Substitutions in a minibinder against CheW

The target is the bacterial purine-binding chemotaxis protein CheW.

Target sequence: MMVQLATFTLGDHLYGIEVSRVQEVLRHQSRTRIPLAPNAVAGLVNLRGQVLTAIDLRSRLGLTPREDLDPMMVVVRISGETISLLVDSIGDVVTVDEETFEAPPDTLDDAGRELLRGAYKLSDRLLLALDTDRAVAA

Starting binder sequence: SELEILLEFLKALFQFLEDNPDAKNFSDEQIVKVFNSIIKYMEPKARKVVEKFIKEVGFKELVEKFRKNELSEFTEEKLEKILKEIQ

Predicted complex (target, then binder):
Amino acid sequence: MMVQLATFTLGDHLYGIEVSRVQEVLRHQSRTRIPLAPNAVAGLVNLRGQVLTAIDLRSRLGLTPREDLDPMMVVVRISGETISLLVDSIGDVVTVDEETFEAPPDTLDDAGRELLRGAYKLSDRLLLALDTDRAVAA
Amino acid sequence: SELEILLEFLKALFQFLEDNPDAKNFSDEQIVKVFNSIIKYMEPKARKVVEKFIKEVGFKELVEKFRKNELSEFTEEKLEKILKEIQ
Repeated sequence: MMVQLATFTLGDHLYGIEVSRVQEVLRHQSRTRIPLAPNAVAGLVNLRGQVLTAIDLRSRLGLTPREDLDPMMVVVRISGETISLLVDSIGDVVTVDEETFEAPPDTLDDAGRELLRGAYKLSDRLLLALDTDRAVAA
Repeated sequence: SELEILLEFLKALFQFLEDNPDAKNFSDEQIVKVFNSIIKYMEPKARKVVEKFIKEVGFKELVEKFRKNELSEFTEEKLEKILKEIQ
């Protein structure tokens, strides 16, 4: 069974989520800070009247901040909500075979493994399948 | 303190208006979405304080002050009075 994933990078790793969950991909928009919120909550984004919460996936995954990059946004639909995910860069849409699905790699820390559904082997690297619902949970 | 929590909430609303001048033209539903998005991600104790504040003041009043950029009318003295009422 073949599945399409929208891919993006965070650090040295390639992540993916199901294309059906992706509303759009754009350059990072300015955001308004939410007071007294967890560090992974990057703020509110106004996308032409659509108010979205932005989640900093680097922070969610326990990765060090990258102050030298202007992040990209992956806007996703989850359980009737729309959320913005901040990522380092956008990759291609990749088609994977579910038969190549495997458990999350042991090389990730506990925080990273908890946010993954698993991984797919690609010809030259591993594609980490993000659990989108867990990733946006505060 | 509870006063500090309310001040931070109002500051966030004011900052959103400064960052997004077109927000004055939002529908009531869009403005309520701004309020609820902030509240949803605040720590639980802070969220409860803000929820009680909004219940006492009313969403309609808060929406009108947001739209008219009149949030500064919630002075510290007025907020302290409101906090006494919800104790």

All structures and effects described here come from computational prediction, and none was measured.

1. E8T+F16I ranked worse than the starting design, which remained the baseline. Both positions lie in binder helix 1. F16 had rested against target T32, L44 and N46, whereas isoleucine reached only P35, and position 8 moved from target P35 to L36. The binder shifted, losing its hydrogen bonds from D19 to target T32 and from N20 to target N46, although N20 found T32 instead. The shorter, branched isoleucine may have filled the ring's space poorly, but the two substitutions were not separated.

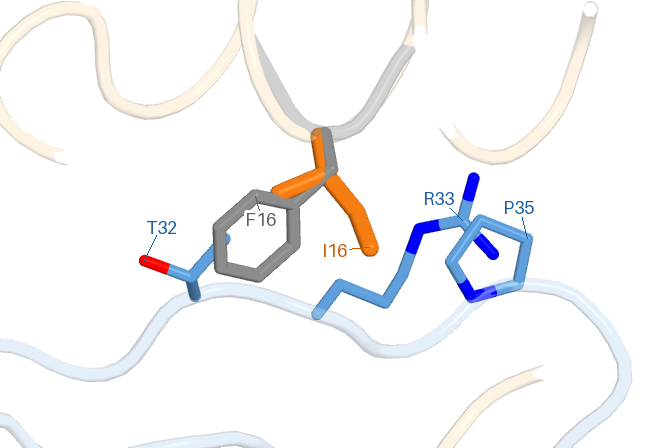
F16I near target T32, R33 and P35, with the old binder laid onto the new pose, the old side chain in gray, the new one in orange and target residues in blue. Here and below, any dashes link polar atoms that lie close in one sampled model; the discussion ignores those that don't recur across predictions.

2. K24A left the predicted affinity essentially unchanged and was not kept. Neither lysine nor alanine at this position in binder helix 2 made a steady contact with CheW, so shortening the side chain and removing its charge took nothing evident from the interface.

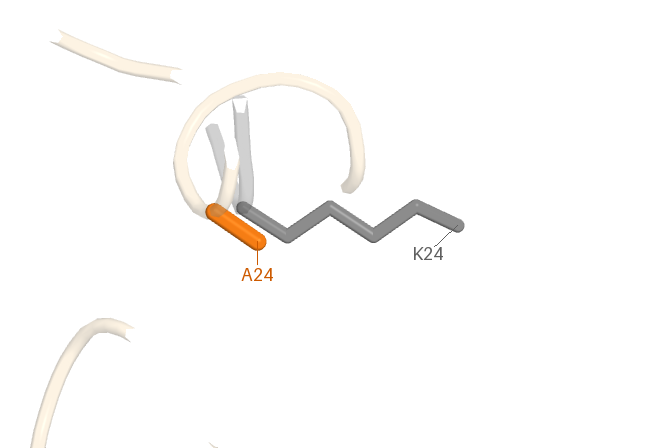
K24A, with no target residue close enough to be drawn.

3. With Q30I the modelled interface deteriorated, and the baseline stood. From binder helix 3, Q30 had hydrogen-bonded to the backbone of target G49. Isoleucine has no polar group to do this and only grazed G49 and V51. Binder F26 and K33 also came away from target V51, suggesting that the hydrogen bond helped seat its neighbours.

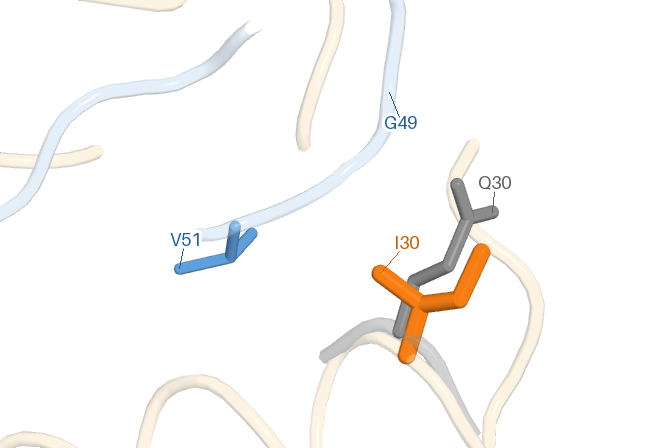
Q30I beside target G49 and V51.

4. I5T+F26G caused a large decrease in predicted affinity and was discarded. In binder helix 1, threonine scarcely reached target L36, where I5 had packed. Glycine removed the loop phenylalanine that had covered target G49 and V51. The binder also lost the Q30 hydrogen bond and the packing of K33 and V34 on target V51. Damage spreading around V51 pointed toward F26G, though I5T may have contributed.

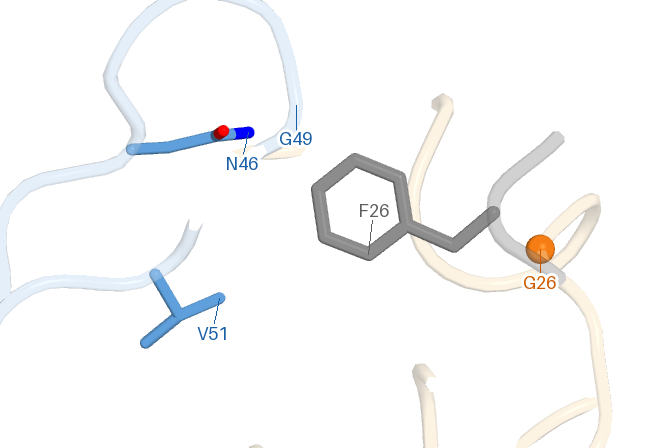
F26G with target N46, G49 and V51.

5. N20T+A46F ranked level with the baseline and was not adopted. Threonine in the binder loop stayed against target N46 but lost the asparagine's hydrogen bond. In binder helix 4, phenylalanine turned a marginal contact with target L36 into real packing. Binder E43 gained target P38, while K33 left target V51. Gains and losses may have cancelled, or each may have mattered little.

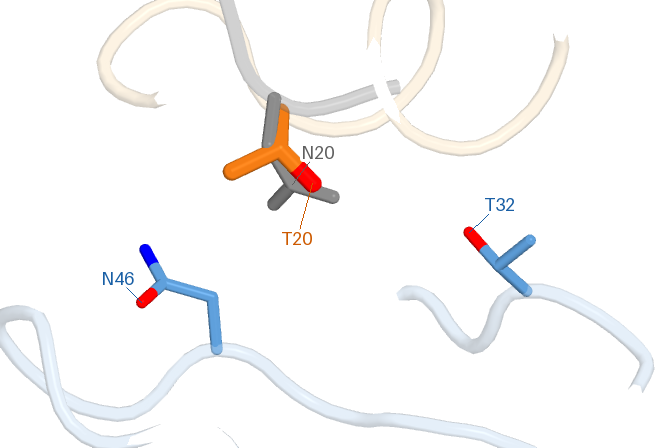
N20T next to target T32 and N46.

6. I38L made no appreciable difference to the modelled interface, so isoleucine stayed. Leucine at this position in binder helix 3 retained target I34 and L44 but gave up P35, and binder F26 slipped off target V51. This hydrophobic patch seemed to accept either branching pattern in a side chain of the same size.

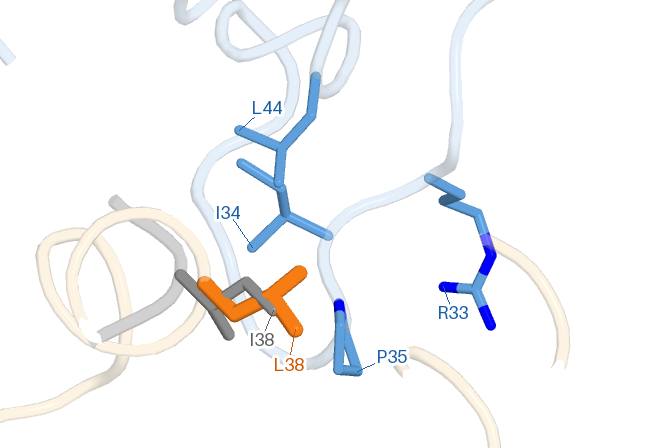
I38L among target R33, I34, P35 and L44.

7. F26D ranked far worse and was dropped. Aspartate made no steady contact where the ring had lain on target G49 and V51, and the binder's K33 and I38 lost target V51 and I34, respectively. A small, charged side chain is a poor cover for a nonpolar surface. Together with the glycine mutant, this single substitution argued that the binder needed hydrophobic bulk at position 26.

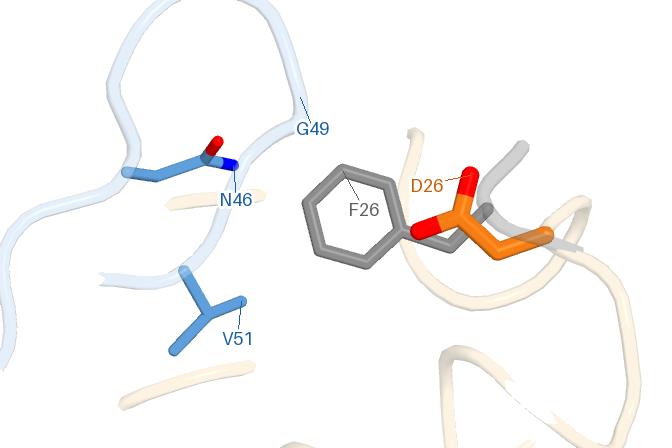
F26D with target N46, G49 and V51.

8. L62V increased the predicted affinity, and this mutant became the baseline. Position 62, in binder helix 5, had no steady target contact before or after. Elsewhere, binder Y41 gained target A37 and P38, while I38 lost target I34 and L44, and E43 lost its backbone hydrogen bond to target L36. The smaller side chain may have altered how the helices settled, but these mixed changes did not explain the gain.

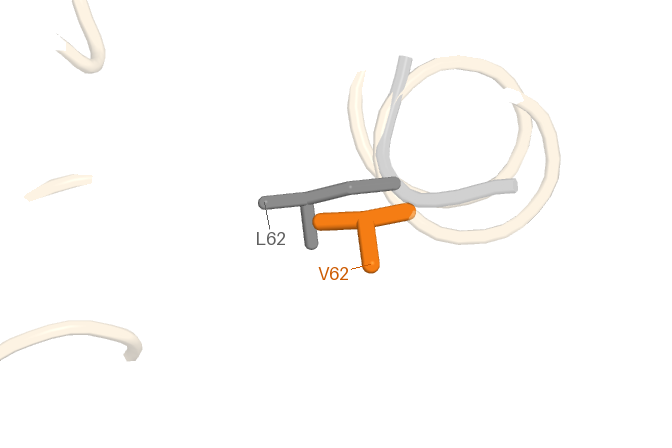
L62V, with no target residue within drawing range.

9. Q15Y ranked about the same as the new baseline and was left behind. Glutamine in binder helix 1 had packed against target T32, which the larger tyrosine only brushed, while binder I38 regained target I34. The ring apparently found no useful additional surface here.

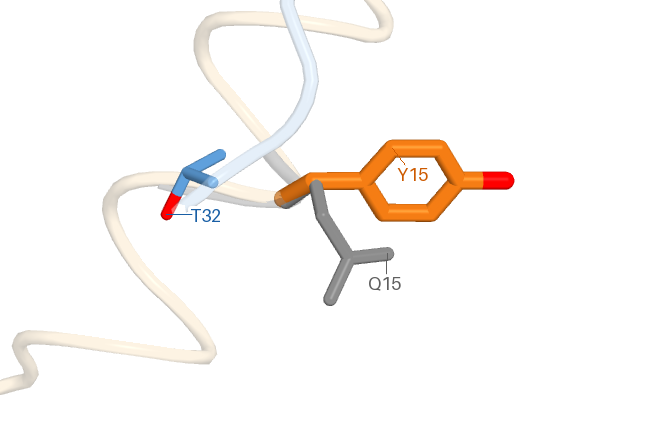
Q15Y beside target T32.

10. The modelled interface improved with A12T, which joined L62V in the baseline. Alanine in binder helix 1 had lightly touched target T32 and P35. Threonine's contacts were also light but extended to R33 and I34, and binder F16 regained its packing on target N46. A modest increase in volume probably gave a closer fit along this target loop.

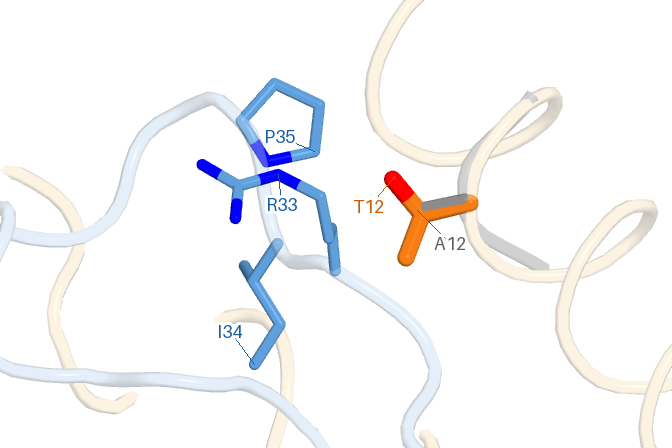
A12T facing target R33, I34 and P35.

11. Predicted affinity decreased sharply with F16M, so phenylalanine was retained. Methionine still reached target T32 and L44 but exchanged N46 for V51. In binder helix 3, K33 lost target V51 and S37 lost target L44. Methionine is hydrophobic too, so the loss suggested that shape mattered, with a flexible chain supporting the surrounding contacts less well than a flat, rigid ring.

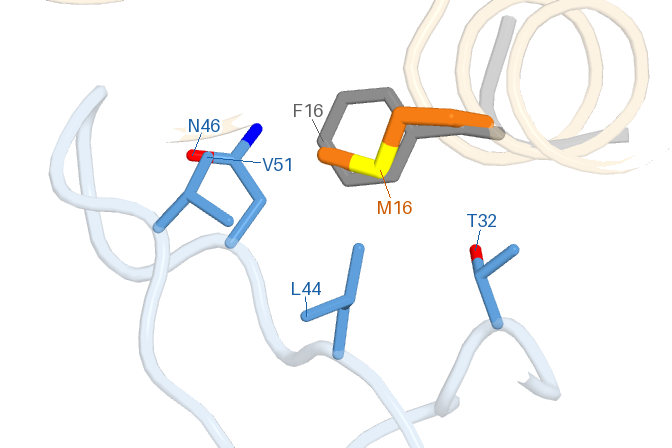
F16M among target T32, L44, N46 and V51.

12. F16Y also ranked worse, though less severely, and was set aside. Tyrosine preserved the ring and its packing on target T32 and L44, but no longer packed on N46. The added hydroxyl may have been hard to fit or to satisfy with a hydrogen bond. Across the substitutions at binder position 16, a plain phenyl ring appeared to suit the site best.

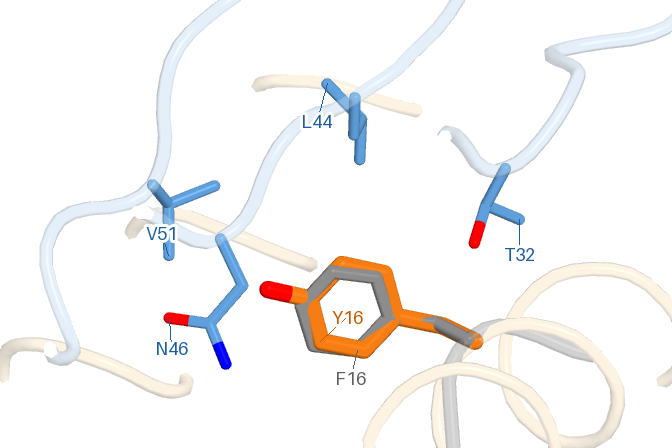
F16Y among target T32, L44, N46 and V51.

13. F14K+Y41V ranked better, and both substitutions entered the baseline. Position 14, in binder helix 1, had no steady target contact as either residue. In helix 3, Y41 had spread across target A37, P38, V41, T53 and A138. Valine kept target A37 and V41 and added I34, which binder I38 also regained. A compact side chain may have let the helix sit closer to I34, but an indirect effect of F14K could not be excluded.

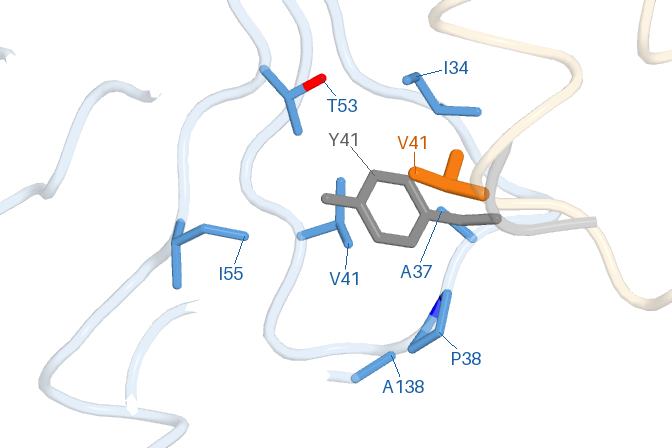
Y41V with target I34, A37, P38, V41, T53, I55 and A138.

14. E43L had no clear effect on predicted affinity and was not carried forward. The binder's loop glutamate had no steady contact in this baseline, whereas leucine packed on target P38 and restored the backbone hydrogen bond to target L36. Those additions brought no evident benefit, consistent with the earlier gain from L62V despite loss of the same bond.

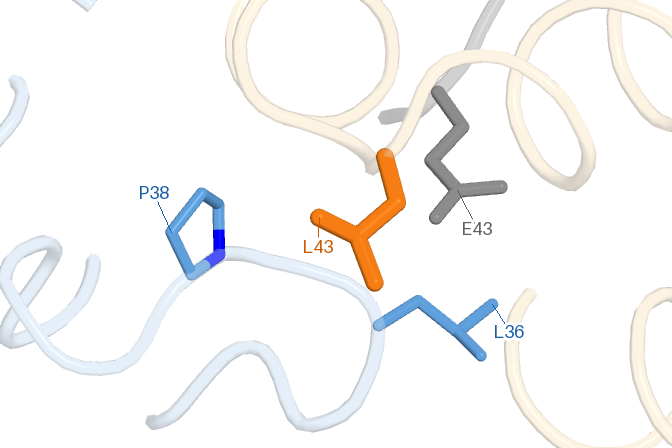
E43L near target L36 and P38.

15. With E8L the ranking held steady, and the baseline was unchanged. Glutamate and leucine in binder helix 1 both packed on target P35 and L36, suggesting that the carbon portion of the side chain supplied the contact and the charge was dispensable. A hydrogen bond that the baseline had acquired between binder D22 and target N46 disappeared without apparent cost.

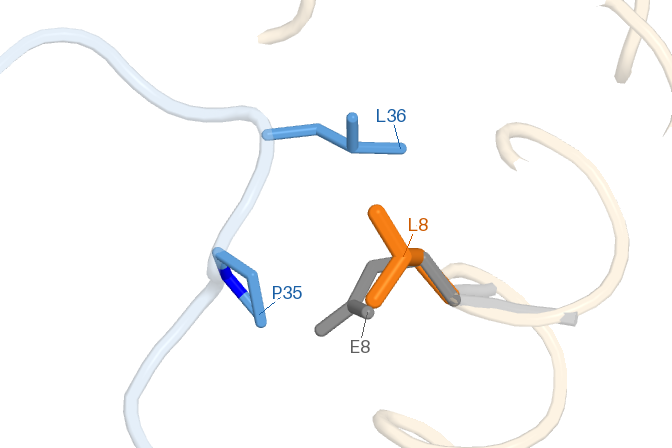
E8L against target P35 and L36.

16. S37P+K40M decreased the predicted affinity and was rejected. Both positions lie in binder helix 3. Proline maintained the serine's contact with target L44, but methionine lost the salt bridge from K40 to target E81 and made no steady contact in its place. Binder F16 gained target V51. The missing charge pair could account for the decrease, as could strain from proline, which cannot donate a helical backbone hydrogen bond.

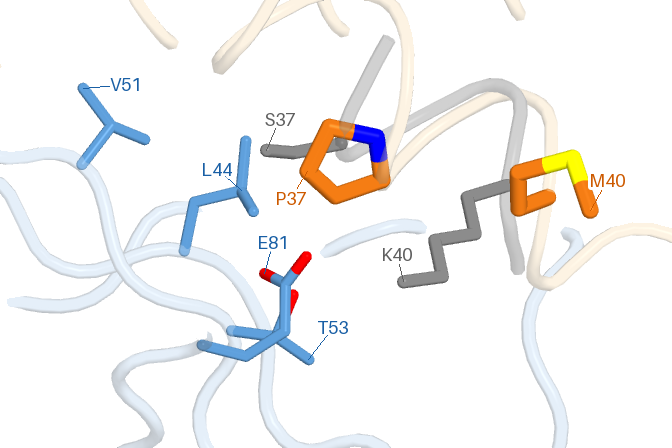
S37P+K40M with target L44, V51, T53 and E81.

17. The modelled interface was no better or worse with K60D, and lysine stayed. This charge reversal in binder helix 5 lay away from the target, with no steady contact for either residue. The hydrogen bond from binder D22 to target N46 again vanished with little consequence.

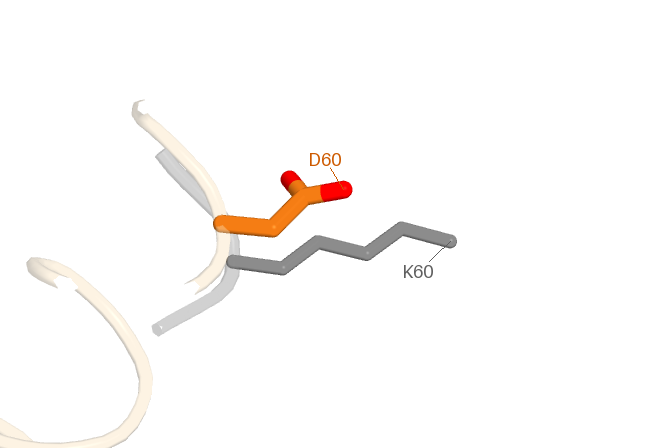
K60D, with no target residue near enough to be shown.

18. Q30R+V41I made the modelled interface deteriorate severely and was not kept. At binder position 30, arginine lay against target G49 without the glutamine's backbone hydrogen bond. At position 41, isoleucine kept target I34 but traded target A37 and V41 for T53. Binder F26 lost target G49 and V51, and D22 lost target N46, although binder E43 and A46 gained contacts with target L36. As with Q30I, loss of the G49 bond accompanied displacement of F26, but the bulkier residue at position 41 may have shared responsibility.

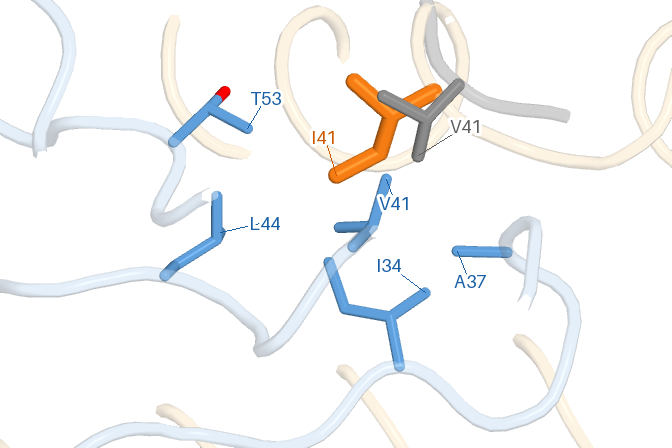
V41I with target I34, A37, V41, L44 and T53.

19. L7Q ranked alongside the baseline and was not retained. Neither residue at this position in binder helix 1 had a steady contact with CheW, which probably explained why a polar side chain was tolerated in place of leucine.

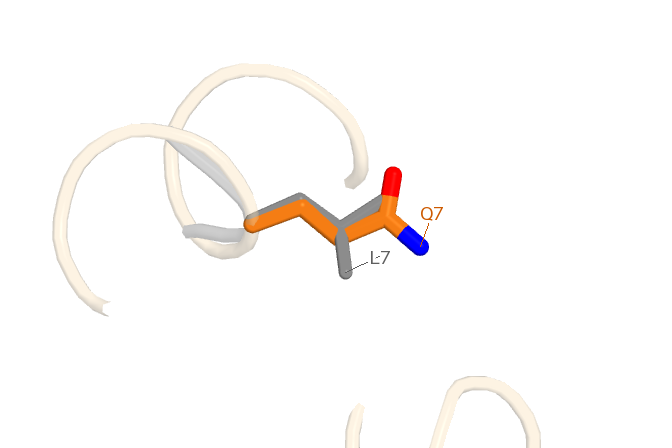
L7Q, with no target residue close enough to appear.

The best design was the baseline carrying A12T+F14K+Y41V+L62V. It ranked far better than the starting design, and its interface was predicted with confidence.

Final binder sequence: SELEILLEFLKTLKQFLEDNPDAKNFSDEQIVKVFNSIIKVMEPKARKVVEKFIKEVGFKEVVEKFRKNELSEFTEEKLEKILKEIQ

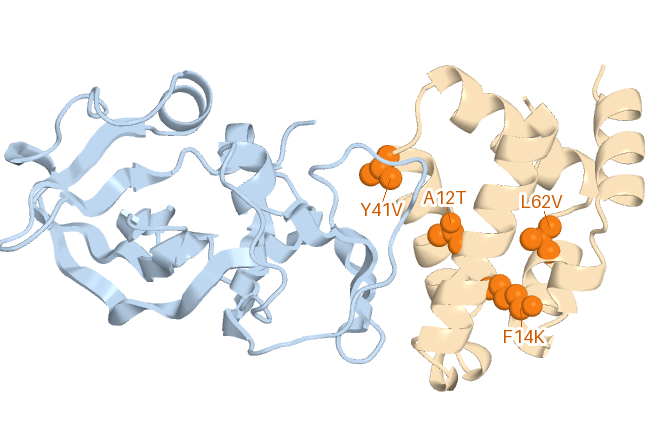
The final complex, with the target in pale blue, the binder in pale orange and the side chains that differ from the start as orange spheres.

The predictions favor a binder that covers CheW's loop from T32 to A37 and the neighbouring strand residues L44 and V51 with closely fitted, mostly nonpolar side chains. The clearest preferences were for binder F16, on target T32 and L44, and binder F26, on target G49 and V51. Even methionine or tyrosine at position 16 lowered the predicted affinity, and position 26 appeared to need hydrophobic bulk.

Along the target loop, the models favor compact residues. Binder T12 against target I34 ranked better than alanine, and binder V41 against target I34, A37 and V41 was part of a better-ranked pair. Binder position 38 accepted isoleucine or leucine. Among polar contacts, the predictions favor keeping binder Q30 for its hydrogen bond to the backbone of target G49 and, less certainly, K40 for its salt bridge to target E81. Binder D19 and N20 also hydrogen-bonded to target T32 and N46, though neither was tested alone. Valine was preferred at binder position 62, away from the interface, for reasons that remained unclear.

The changes to avoid, on these predictions, are replacing either phenylalanine, removing the hydrogen bond at position 30 and, tentatively, putting proline in helix 3. Larger or more hydrophobic residues at binder positions 8, 15 and 43 offered no predicted gain.